Variants of a minibinder against a Porphyromonas DUF4248 protein

The target is a DUF4248 domain-containing protein from Porphyromonas.

Target sequence: MLSTSDLRLLEEIKSWEPLKGDLSGIVPVKQVALQYYPDYHPQSASRALRMSIKSYPLLSHALSLVGWTSPKRNFTPRQTAVLAHYLGTP

Starting binder sequence: SEAERREEAERRFHRLIRKTARQGVTSASFREMAREARQDPFFLEAMREYVERNQDSPGAADDPILRMAAEIVRLLQ

Computed backbone of the complex, before any changes:
Amino acid sequence: MLSTSDLRLLEEIKSWEPLKGDLSGIVPVKQVALQYYPDYHPQSASRALRMSIKSYPLLSHALSLVGWTSPKRNFTPRQTAVLAHYLGTP
Amino acid sequence: SEAERREEAERRFHRLIRKTARQGVTSASFREMAREARQDPFFLEAMREYVERNQDSPGAADDPILRMAAEIVRLLQ
């Protein structure tokens, strides 16, 4: 059951800007991770991004509200908007 | 320009957010974040806006990064 504050957050997320350019649309986690951690090997970048999500409760909670969970290998535009809000654009 | 400095400071703030999220909040990450905020008022401004934007969000009470940012803002006001 979603709380009143969860519903408000979901409404706010609708106005957040998804990532642009090569990261627009449905985009692999690894591809996004490489933009955030450009000095990393691709597998290391993916692991770093996933760890950042796991270790950041506001981010992980908001991502779960818009349907992203740890096993998924792609982000939707709503999910990249959430990433950009909490982590900034790469 | 002032706009460019503000944007650059915001980018540096977000890079440190990402670093802290990856590594966890430690005394080293706290000191690094506090040092940047002390040295650059645009960095502190970005941090203050971040705290204000997120303090009422679900999960805010349990978020160690938000707690770190809020403490630094409080110490440097």

All structures and effects on binding described here are inferred by computation, not measured.

The first mutant changes H to G at position 14, in helix 1 of the binder, where the histidine rests against target L87 and G88. Predicted affinity falls relative to the starting design, which remains the running best. The mutant cannot be placed reliably on the target, so its contacts are unknown. Glycine removes the side chain and also tends to loosen a helix, and either effect could account for the loss.

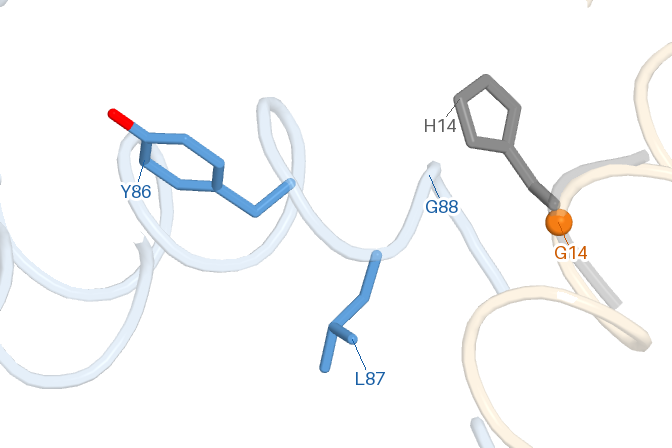
H to G at binder position 14, with the old side chain in gray, the new residue in orange, and target Y86, L87 and G88 in blue. Here and below, any dashes link polar atoms that lie close in one sampled model; the text follows the consensus of the predictions, so the two can differ.

Binder D63, in a loop, lies against target Y56 and L58 and forms a hydrogen bond with the backbone of L58. Changing D to W at position 63 is predicted to be harmful, and the aspartate stays. No dependable bound structure emerges. A short carboxylate is well suited to accepting a hydrogen bond from a backbone amide, whereas tryptophan cannot fill that role and may be too large for the space.

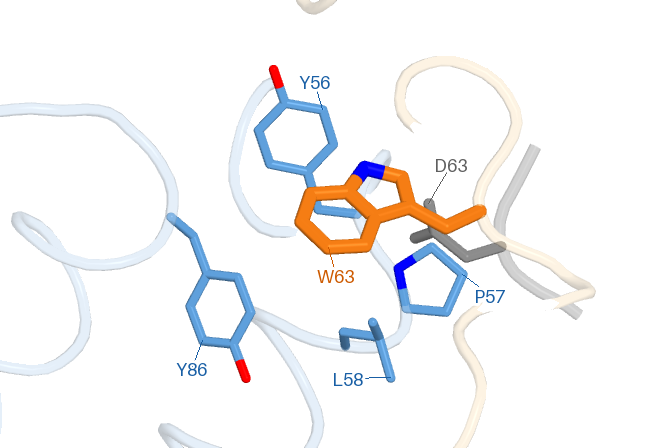
D to W at binder position 63, beside target Y56, P57, L58 and Y86.

In helix 1, R to K at position 22 replaces an arginine that touches target Y37, Y40 and A48 and hydrogen bonds to Y40. Predicted affinity is about the same, and the change is not kept. Lysine preserves the hydrogen bond and the contacts with Y40 and A48, though not with Y37. One long, positively charged side chain seems to serve about as well as another.

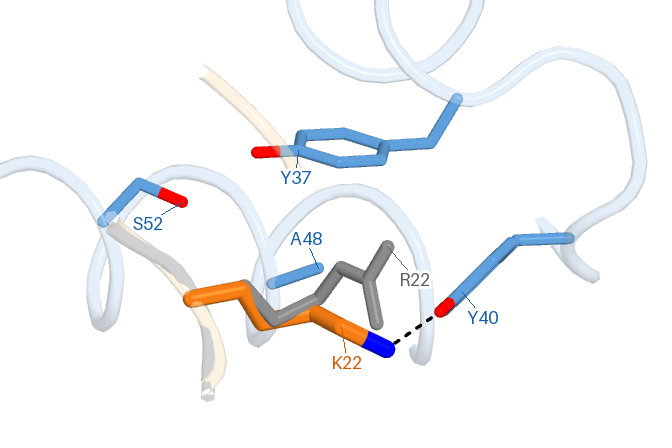
R to K at binder position 22, with target Y37, Y40, A48 and S52.

The change from A to L at position 60 enlarges a binder loop residue that only grazes target L58. Predicted affinity falls, so alanine is retained. The modelled complex is too uncertain to show what leucine touches. Although a nearby target leucine might seem to invite more hydrophobic bulk, the loop may have no room for it in its bound shape.

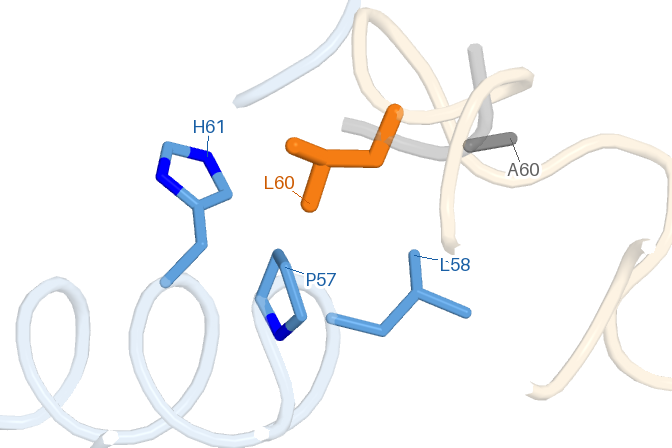
A to L at binder position 60, near target P57, L58 and H61.

In the same loop, D to Y at position 62 alters a residue with only marginal contact to target P57. The change is predicted to be harmless but brings no gain, and it is set aside. Tyrosine finds no lasting partner on the target, which suggests that this position contributes little to the interface. Elsewhere, binder R22 stops packing against target Y40, at no evident cost.

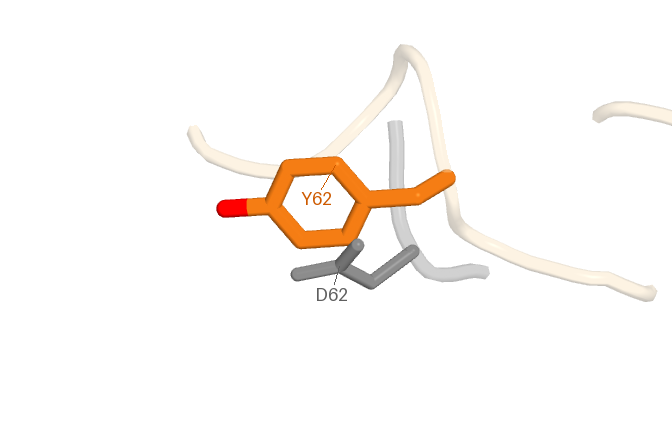
D to Y at binder position 62, with no target residue close enough to be drawn.

Binder I65, in helix 4, sits against target Y56. With I to Q at position 65, predicted affinity falls, and the starting design is still the running best. There is no trustworthy placement of this mutant to inspect. The likely explanation is that the tyrosine ring is better covered by a branched hydrocarbon than by a flexible, polar amide that is costly to remove from water.

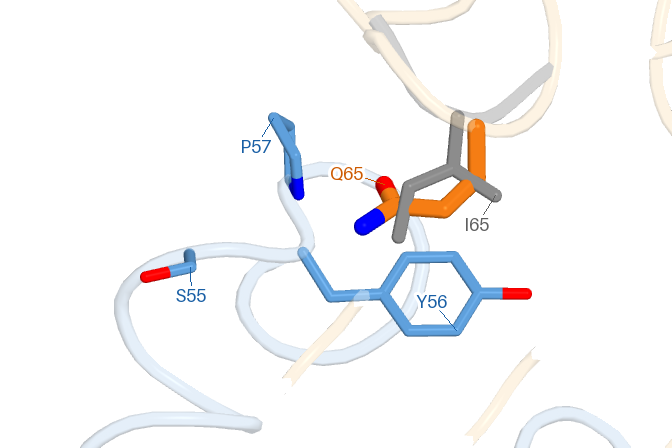
I to Q at binder position 65, alongside target S55, Y56 and P57.

Another mutant changes S to K at position 57, a binder loop site where serine just brushes target L58. Predicted affinity rises, and this mutant becomes the running best. Lysine lies along target L9 and W16 and forms a salt bridge with E12, while binder N54 loses its packing against target L58. The gain probably comes from reach and charge together: the hydrocarbon stem meets nonpolar surface, and the positive tip pairs with an acid that serine did not engage.

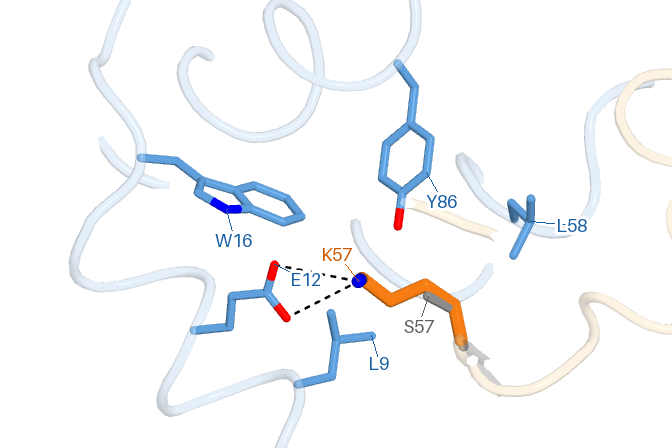
S to K at binder position 57, with target L9, E12, W16, L58 and Y86.

In helix 3, Y to F at position 50 removes the hydroxyl from a binder tyrosine that hydrogen bonds to target Y56. Predicted affinity rises sharply, and F50 is carried forward with K57. The phenylalanine now packs against Y56. Binder I17 also gains contact with target Y56, binder N54 with target L58, and binder D63 with target P57. Meanwhile, target H85 loses its packing with binder R53 and its hydrogen bond with binder N54. Plausibly the hydroxyl cost more to bury than its hydrogen bond returned, and removing it lets the binder settle onto this largely nonpolar patch.

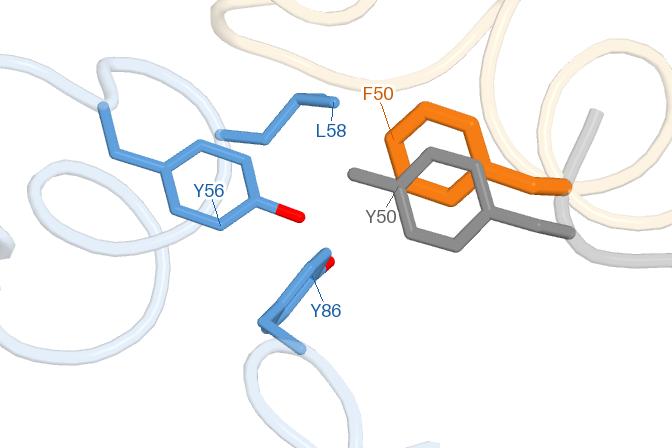
Y to F at binder position 50, next to target Y56, L58 and Y86.

In the running best, binder R22 touches target Y37 and A48. Changing R to P at position 22 is predicted to be very helpful, and proline joins F50 and K57 in the new running best. It touches the same target residues as arginine, while binder F50 shifts from target Y56 to L58. These contacts do not explain so large a gain. Proline often disrupts helices, but here its compact, rigid ring may favor a local backbone shape that fits the target, with no long side chain to immobilize.

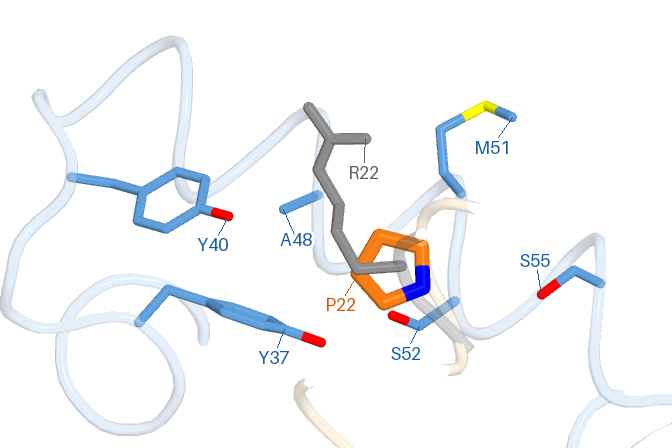
R to P at binder position 22, among target Y37, Y40, A48, M51, S52 and S55.

The change from R to M at position 53, in helix 3, replaces an arginine that now only skims target H85. Predicted affinity holds steady, and arginine is left in place. Methionine makes equally faint contact with H85, and binder F50 regains contact with target Y56. The positive charge at this site appears to add little.

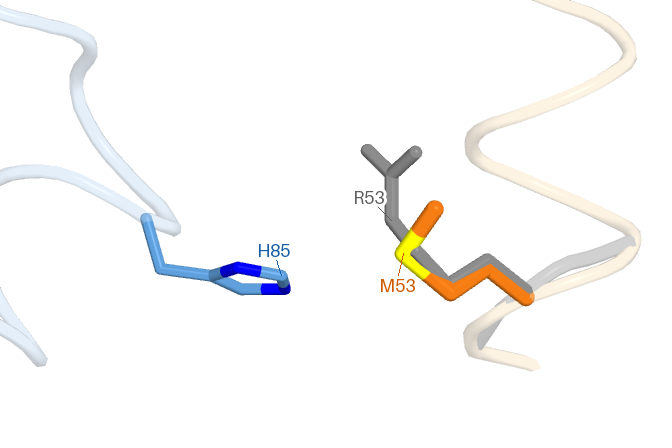
R to M at binder position 53, near target H85.

Back in helix 1, P to H at position 22 replaces the proline that rests on target Y37 and A48. This is predicted to be harmful, so proline stays. Histidine keeps both contacts, adds packing and a hydrogen bond with target Y40, and makes a backbone hydrogen bond to target S52. A longer set of contacts thus need not mean a better design. The result fits the idea that proline contributes through its shape or rigidity.

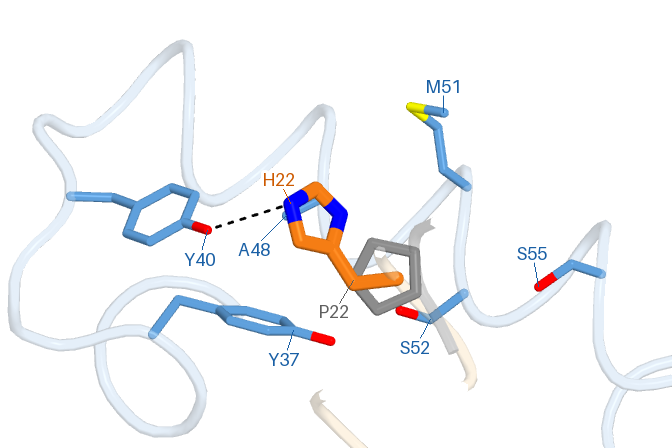
P to H at binder position 22, with target Y37, Y40, A48, M51, S52 and S55.

Binder D40 lies in a loop and has no consistent contact with the target. Changing D to S at position 40 leaves predicted affinity essentially where it was, and the running best stands. Serine likewise does not engage the target, although binder F50 again picks up target Y56. A polar residue outside the interface is probably easy to exchange for another.

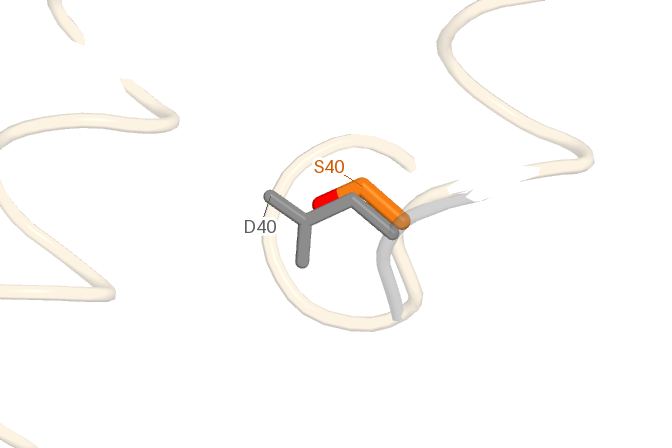
D to S at binder position 40, with no target residue near enough to appear.

With D to F at position 63, the binder gives up the loop aspartate that now touches target Y56, P57 and L58 and hydrogen bonds to the L58 backbone. Predicted affinity falls steeply, and the change is dropped. Phenylalanine lies against target S55, Y56 and P57, without the hydrogen bond. Binder K57 moves onto target L58, losing L9 and the salt bridge with E12, and binder F50 loses target L58. Taken with the tryptophan result, this suggests that aspartate anchors the loop and positions its neighbors in a way that bulky aromatic rings cannot.

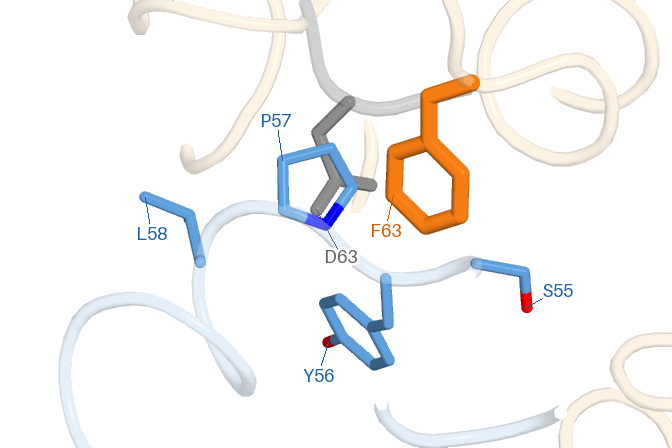
D to F at binder position 63, beside target S55, Y56, P57 and L58.

In helix 3, F to M at position 50 swaps the ring that contacts target L58 for a flexible nonpolar chain. The change is predicted to be harmless, though with no advantage it is not adopted. Methionine makes only light contact with target Y56 and L58. Its tolerance suggests that nonpolar character and moderate size matter more here than an aromatic ring.

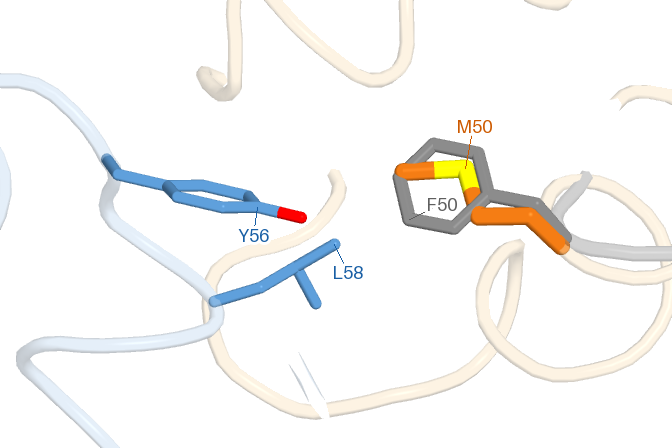
F to M at binder position 50, with target Y56 and L58.

Changing R to S at position 53 shortens the helix 3 side chain that lightly meets target H85. Predicted affinity shows little change, and the running best keeps its arginine. Serine has no persistent target contact, while binder F50 adds contact with target Y56. As with methionine, the result implies that the interface depends little on this side chain.

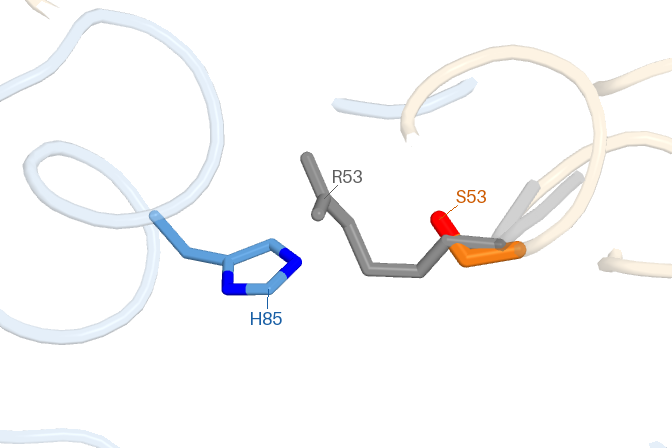
R to S at binder position 53, with target H85.

The change from F to W at position 50 puts a larger ring where binder phenylalanine rests against target L58. Predicted affinity falls, and phenylalanine is retained. Tryptophan touches both target Y56 and L58, so the contacts alone do not account for the loss. Like tyrosine, it is bigger than phenylalanine and carries a polar group, and either feature may keep the surrounding surfaces from fitting well.

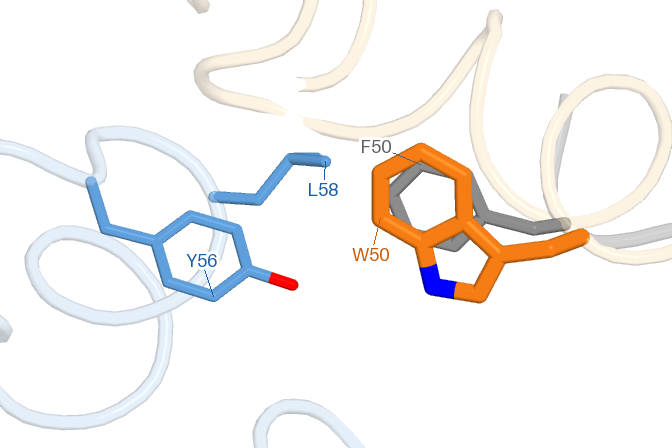
F to W at binder position 50, next to target Y56 and L58.

The best design overall carries S to K at position 57, Y to F at position 50 and R to P at position 22. Its predicted affinity is far above that of the starting design, and its interface is modelled with confidence.

Final binder sequence: SEAERREEAERRFHRLIRKTAPQGVTSASFREMAREARQDPFFLEAMREFVERNQDKPGAADDPILRMAAEIVRLLQ

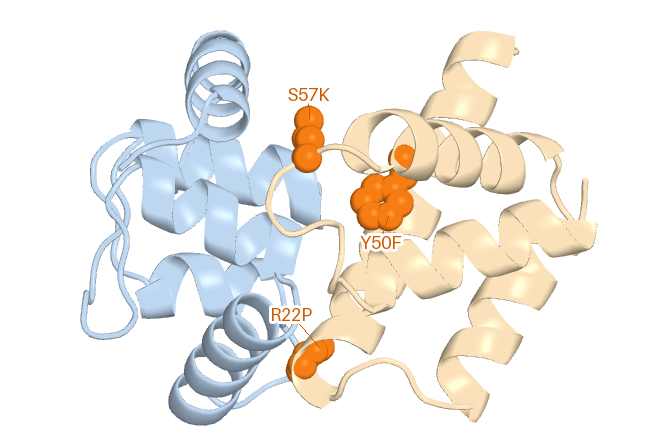
The whole final complex, with the target in pale blue, the binder in pale orange and the side chains that differ from the start as orange spheres.

The predictions favor a binder that surrounds target Y56, P57 and L58 with mostly nonpolar side chains and a well-placed polar anchor. Binder I17, F50, N54, P64, I65 and L66 cover this patch, while D63 hydrogen bonds to the target backbone at L58. Among the residues compared, position 50 does best with phenylalanine or methionine, position 65 with hydrophobic isoleucine, and position 63 with aspartate.

Around that patch, the predictions favor lysine at binder position 57 to reach target L9 and E12, proline at position 22 against target Y37 and A48, and histidine over glycine at position 14 against target L87 and G88. Binder R18, A21 and P58 also make modelled contacts, but like I17, N54, P64 and L66 they are not varied, so their preferences remain open. Binder positions 40, 53 and 62 accept the replacements tried without benefit.

The changes to avoid, according to the predictions, are aromatic residues at 63, tyrosine or tryptophan at 50, leucine at 60, glutamine at 65, glycine at 14, and a return to larger polar residues at 22. An added hydrogen bond or contact is not enough reason to choose a residue: at both 22 and 50, predicted affinity is higher with a smaller, nonpolar side chain that forms no hydrogen bond to the target.